Interviewer: How does a minibinder cover a surface where hydrophobic side chains lie among charges of both signs and exposed backbone? That is the problem at this site on a rhodanese-like domain-containing protein from the Asgard group.

The target is: MSWLIEIISREDLWSKIEKGDKFKLLDVRDTPDYKREHIVGALHVLIAKMDKKNLKKLLSEDDLIITYSKDVDCPASGIAAVKLQNLGYKNVLRYRGGWQEWKNSNLPTE

The starting binder is: DEVKKMVKLYKKLTEKLFKNGKISEEAKEKLIELLDELVEKGKDEETIQNNFFATLLAELFEKSPDAEKFDKIITRGSQKETAKAVIKIVQ

Modelled complex:
Amino acid sequence: MSWLIEIISREDLWSKIEKGDKFKLLDVRDTPDYKREHIVGALHVLIAKMDKKNLKKLLSEDDLIITYSKDVDCPASGIAAVKLQNLGYKNVLRYRGGWQEWKNSNLPTE
Amino acid sequence: DEVKKMVKLYKKLTEKLFKNGKISEEAKEKLIELLDELVEKGKDEETIQNNFFATLLAELFEKSPDAEKFDKIITRGSQKETAKAVIKIVQ
Repeated sequence: MSWLIEIISREDLWSKIEKGDKFKLLDVRDTPDYKREHIVGALHVLIAKMDKKNLKKLLSEDDLIITYSKDVDCPASGIAAVKLQNLGYKNVLRYRGGWQEWKNSNLPTE
Repeated sequence: DEVKKMVKLYKKLTEKLFKNGKISEEAKEKLIELLDELVEKGKDEETIQNNFFATLLAELFEKSPDAEKFDKIITRGSQKETAKAVIKIVQ
């Protein structure tokens, strides 16, 4: 079994959104940051509240799941991705560039 | 051969954390397997560091009695600062 966390680029994430591909985007930043502004379509999940019970409300086991956090230096998106793998989610990617890269690129937010 | 030196250091850190009760035996085996996979696939130092510490922090977080403090460190700190804090705990 591979424990490697694969990365998705900003360009590929935007392509998935633009094409209407089916996936779940998880924002793991603090609640005030998420509420202020987040990547279009992102769901909010705090790392401390990632457990199977809470995640079953948002995710199916076969979903493609992409995590992001504050910026390229923040470890939270990687930690979230590992927690998802430990909980049995098989298709997890990390968008490492995160909120800061997305915002600086003037890509869609809500 | 900086990759091999880094991996050797990370394996030693992993063993020390296990011996000190900070991670489970299962977590130790996972981290060792991850390091071996990263080397086998020819990943660079940055990729190895990012994958190793994300996995290590996730395992430490699971065993932490103070999850709220860990969450603040994770969301507010950089990977480098978080790694420094973890190394201090082991020493």

Designer: All structures and outcomes here are computational estimates, not measurements. Each trial mutates the baseline, the best binder so far. Residues are the binder's unless I say target.

Interviewer: What does K30I/E37G/E46D/A54V do?

Designer: It is predicted to weaken binding greatly. V54 reaches beyond target G78 to P75 and I79, and D46 keeps the salt bridge to target R96. But hydrogen bonds vanish, from K30 to target N86 and from E37 to target S2 and the W3 backbone, perhaps outweighing the added packing.

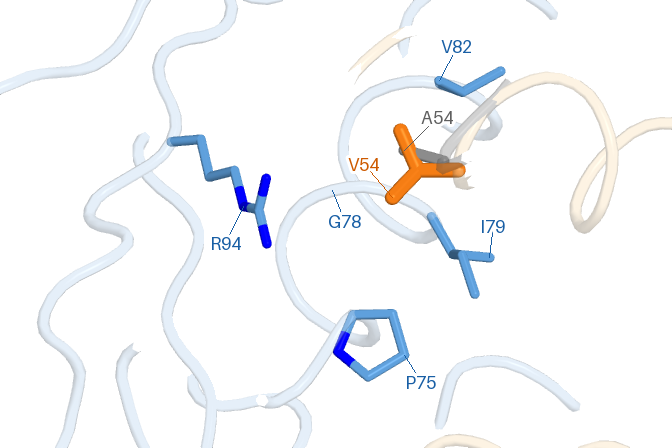
A54V is shown (old side chain gray, new orange) with target P75, G78 and I79 (blue). Only one of the repeated predictions is pictured each time, with dashes for its possible hydrogen bonds; the text counts only contacts that most of the models share.

Interviewer: And E37L/T55F/S78W?

Designer: The complex is predicted to be strongly destabilized. F55 adds packing against target W3 and I5, and W78 against target C74 and P75, but leucine cannot make E37's hydrogen bonds.

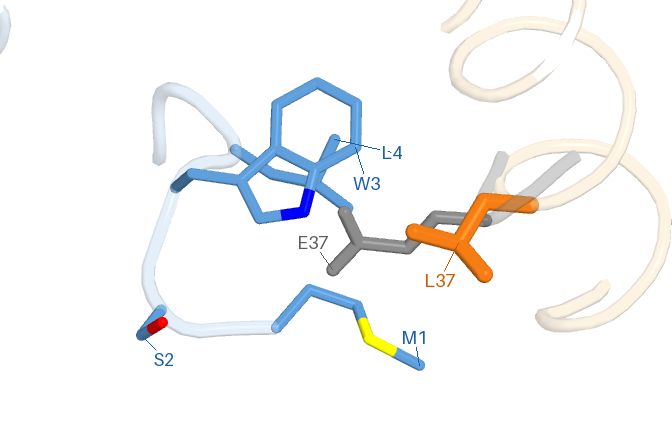
E37L appears beside target M1 and W3.

Interviewer: What about E37V/E59Q?

Designer: Binding is predicted to weaken. V37 gives up the same hydrogen bonds, and Q59 loses one to target N86. Either could matter.

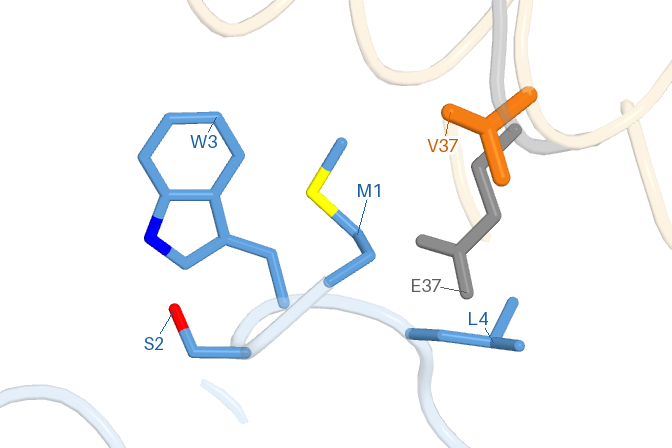
E37V is drawn with target S2 and W3.

Interviewer: E46D/N50Q?

Designer: Predicted binding is essentially unchanged, so the baseline stays. D46 still pairs with target R96, and Q50 adds hydrogen bonds to target R94 and R96 without evident benefit.

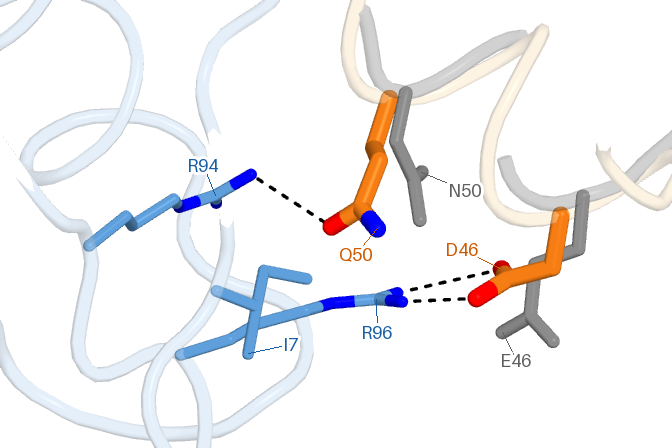
E46D/N50Q appears with target R94 and R96.

Interviewer: How does A54H/D71G/G77N/Q79M fare?

Designer: It is predicted to stabilize the complex and becomes the baseline. H54 extends its packing to target P75 and I79. M79 also meets that proline while keeping its backbone hydrogen bond to target D73. G71 removes a negative charge near target D30, which now pairs with R76, while N77 stays peripheral. Both packing and charge relief plausibly help.

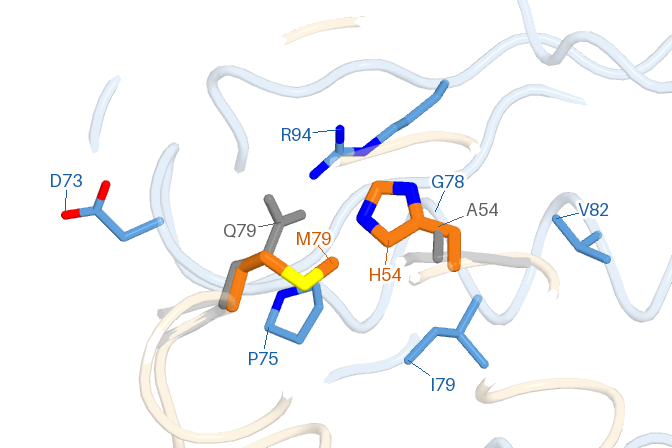
A54H/Q79M is shown with target D73, P75 and I79.

Interviewer: And A67P/I89M?

Designer: This pair is predicted to strengthen binding and is carried forward. Position 67 only grazes target A48, and 89 has no lasting contact, before or after, so the contacts don't explain it.

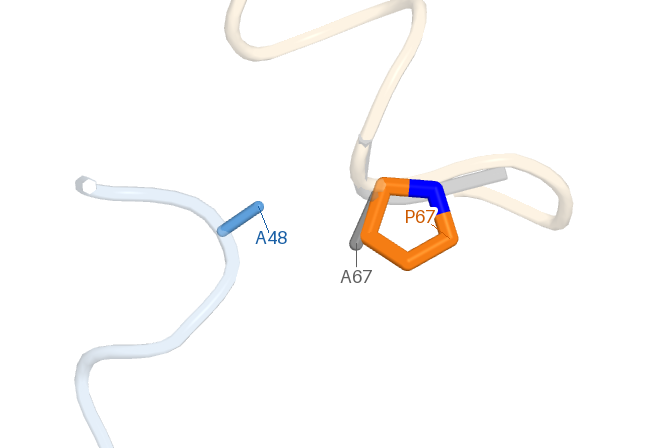
A67P appears near target A48.

Interviewer: What comes of L57F/F61L/I74L?

Designer: The trio is predicted to stabilize the complex and joins the baseline. In helix 3, F57 spans target P75 as well as I79, while L61 keeps target I47 but leaves A48. In helix 4, L74 trades target P75 and A76 for I47, retaining I79. The hydrophobic surfaces may fit better together.

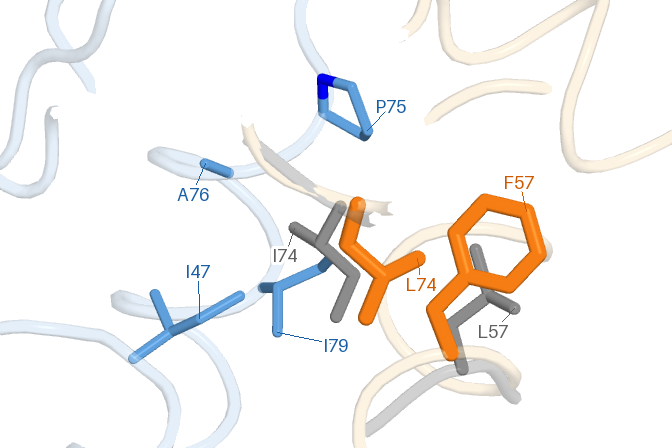
L57F/I74L is drawn with target I47, P75 and I79.

Interviewer: K30Q/E33I/A58W/T75R?

Designer: Binding is predicted to weaken sharply. W58 gains packing on target K83 and N86, and R75 pairs with target D30. Yet positions 30, 33 and 37 all release target W3, suggesting that helix 2's grip is hard to replace.

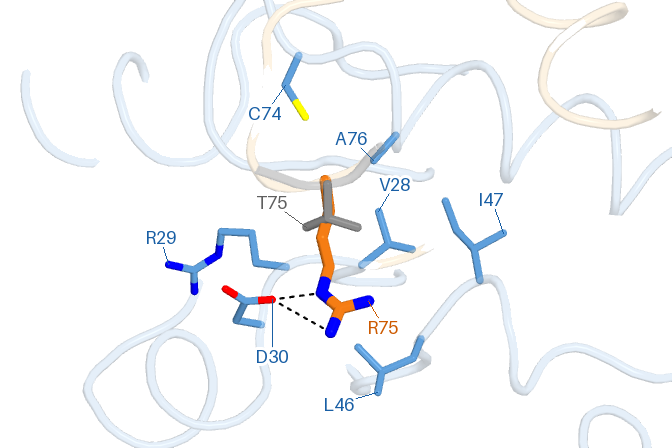
T75R appears with target D30 and L46.

Interviewer: What about N50D/E59T/S78Y?

Designer: That is predicted to destabilize the complex, despite salt bridges from D50 to target R94 and R96, and Y78 resting against target D73. T59 loses only a marginal contact, leaving the cause unclear.

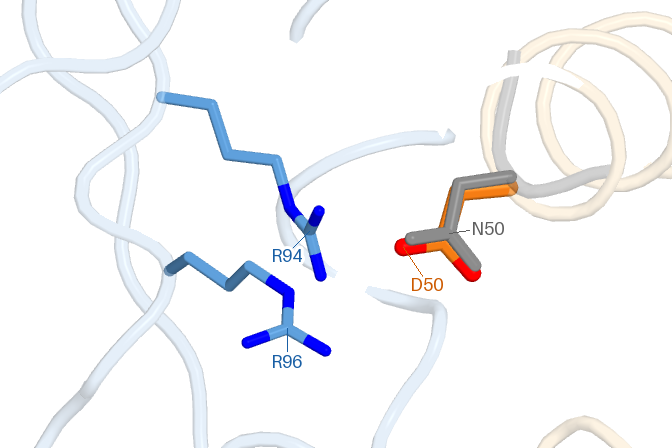
N50D is shown with target R94 and R96.

Interviewer: And E37D/L74A/R76M?

Designer: A large destabilization is predicted. The shorter D37 loses its hydrogen bonds, A74 hardly reaches target I47 and I79, and neutral M76 cannot form the salt bridge to target D30. Any of these could contribute.

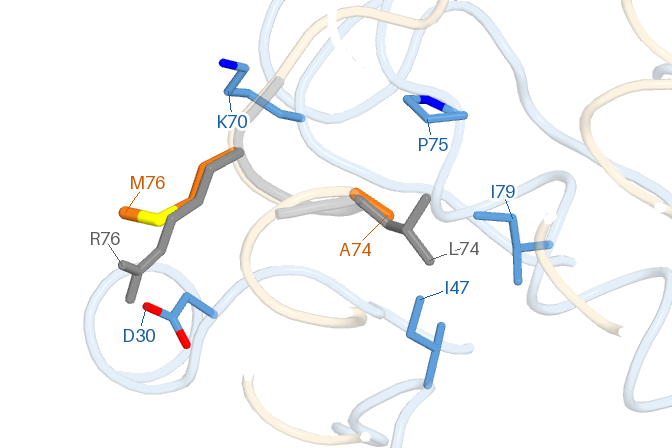
L74A/R76M appears with target D30, I47 and I79.

Interviewer: What happens with G71D/N77G?

Designer: Restoring these starting residues is predicted to weaken binding greatly. D71 gains a hydrogen bond to the backbone of target A48, but L61 leaves target I47 and F57 leaves target P75. Position 77 makes little contact either way, so the effect may be indirect, through local shape.

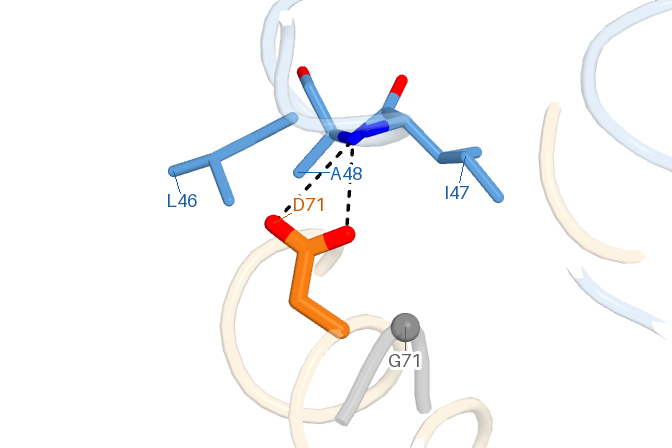
G71D is drawn beside target I47 and A48.

Interviewer: E37L/L38K?

Designer: The pair is predicted to destabilize the complex. E37's hydrogen bonds go again, K38 merely brushes the target, and K30 slips off target W3.

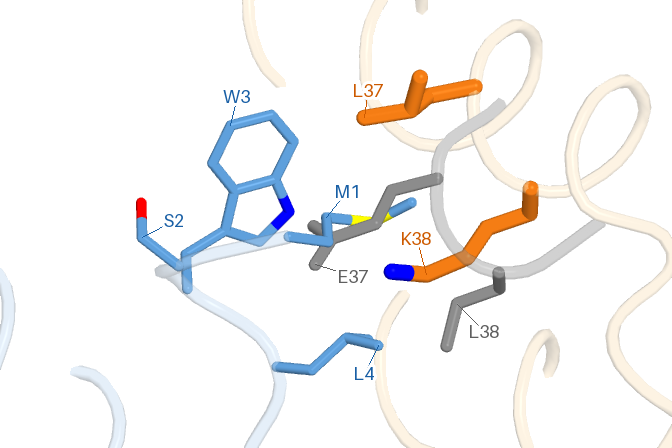
E37L/L38K appears with target S2, W3 and L4.

Interviewer: How about K43W/N51Y/M79I?

Designer: It is predicted to weaken binding. W43 and Y51 add packing on target L4, Y51 still bonds to the backbone of target I5, and I79 preserves methionine's contacts. However, E37 loses target S2 and K30 loses target W3, so the new rings may displace that segment.

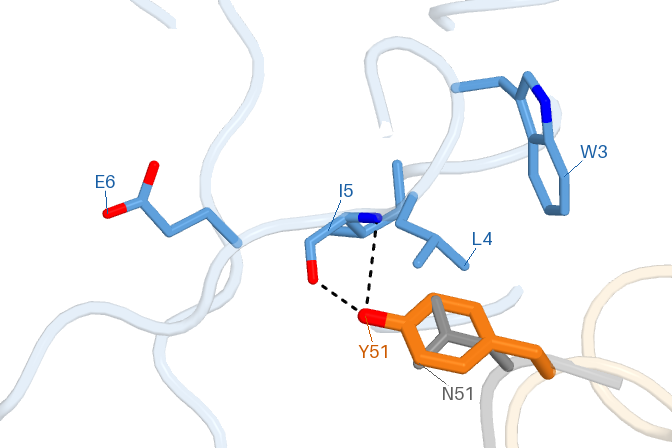
N51Y is shown with target L4 and I5.

Interviewer: And F57L/E68D?

Designer: Predicted stability holds about level, and the baseline stays. D68 keeps the salt bridge to target K49. L57 retains target I79 but loses P75, suggesting that this ring contact is dispensable.

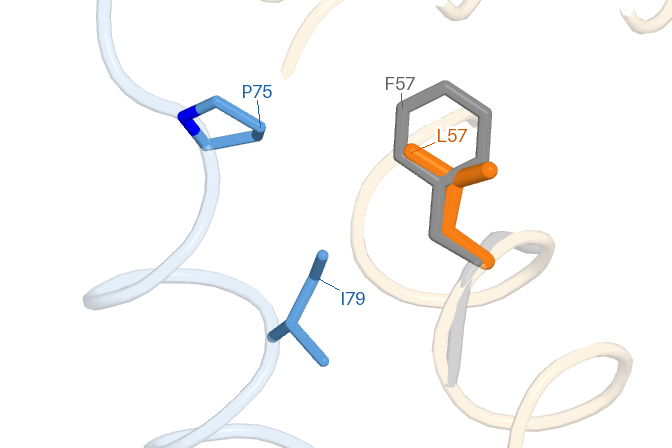
F57L appears with target P75 and I79.

Interviewer: F57W/R76E/S78H?

Designer: This trial is predicted to destabilize the complex severely. E76 turns attraction to target D30 into repulsion, a likely cause. W57 keeps phenylalanine's partners and H78 meets target D73, though M79 loses target P75.

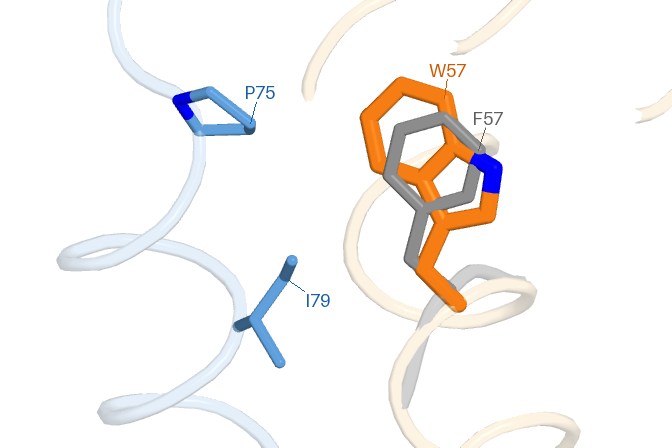
F57W is drawn with target P75 and I79.

Interviewer: What does F57L/L74I/M79Q give?

Designer: Binding is predicted to weaken. I74 exchanges target I47 for A76, and both L57 and Q79 lose target P75. Since F57L seemed tolerated earlier, the cost may lie at 74 or 79, or in withdrawing from the proline twice.

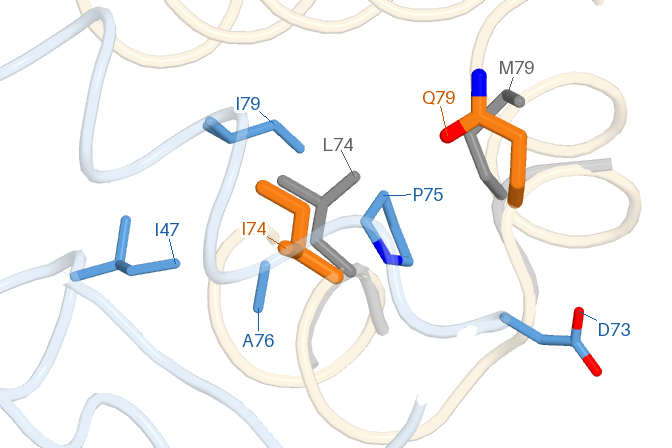
L74I/M79Q appears with target I47, P75 and A76.

Interviewer: And E59Q/S78Y?

Designer: Together they are predicted to destabilize the complex. Position 59 still only skims target N86, and Y78 gains contact with target D73, so the contacts offer no clear reason.

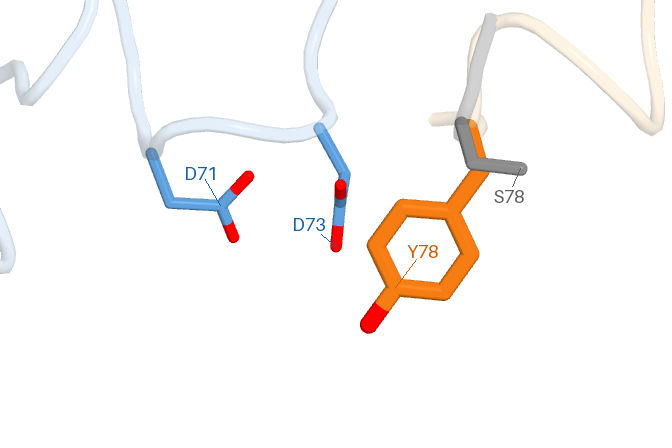
S78Y is shown near target D71 and D73.

Interviewer: What about E33K/E37K/L61I?

Designer: These are predicted to weaken binding. K37 lies against target W3, but both glutamates' hydrogen bonds disappear, as expected when side-chain acceptors become donors. I61 and L74 also loosen from target I47.

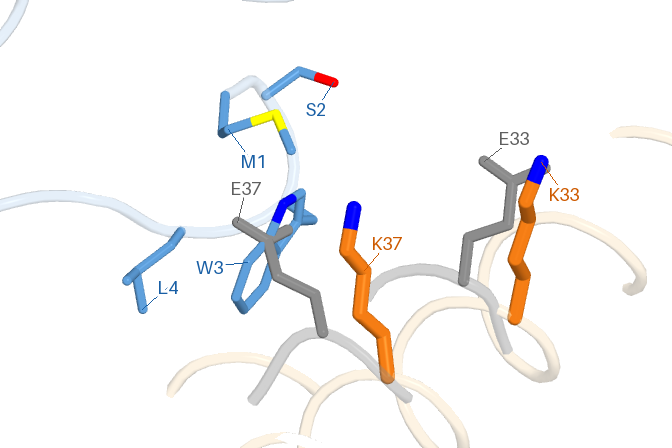
E33K/E37K appears with target S2 and W3.

Interviewer: Which design comes out best overall?

Designer: The one combining A54H/D71G/G77N/Q79M, A67P/I89M and L57F/F61L/I74L. Together they are predicted to strengthen binding greatly over the start, with a confidently modelled interface.

Its sequence is: DEVKKMVKLYKKLTEKLFKNGKISEEAKEKLIELLDELVEKGKDEETIQNNFFHTLFAELLEKSPDPEKFGKILTRNSMKETAKAVIKMVQ

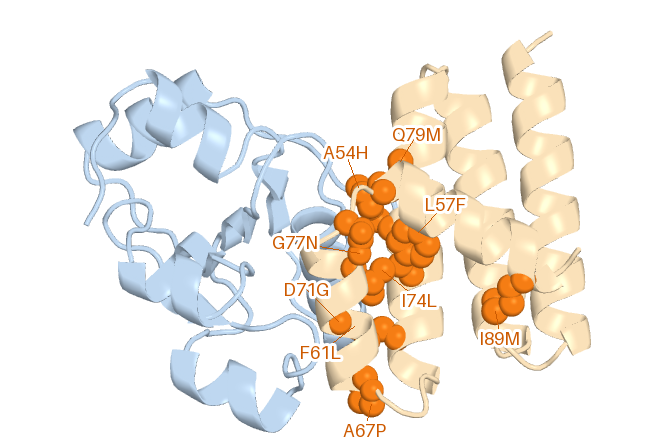
The final complex shows the target in pale blue, the binder in pale orange and mutated side chains as orange spheres.

Interviewer: So what does this target want from a binder?

Designer: Mutations came in groups, so individual roles are inferred. The predictions favor hydrophobic cover over target I47, P75 and I79, supplied by L61, L74, M79 and phenylalanine or leucine at 57, with H54 alongside. They favor K30, E33 and especially E37 for hydrogen bonding around target S2 and W3, positive R76 opposite target D30, and keeping G71 with N77. Hydrogen bonds to the target's backbone from 51 and 79 persist, and either acid seems to serve at 46 and 68.

They argue against replacing E37, shrinking L74, removing or reversing R76's charge, and placing a ring at 78. Extra bulk or salt bridges bring no predicted gain when the hold on target W3 is sacrificed.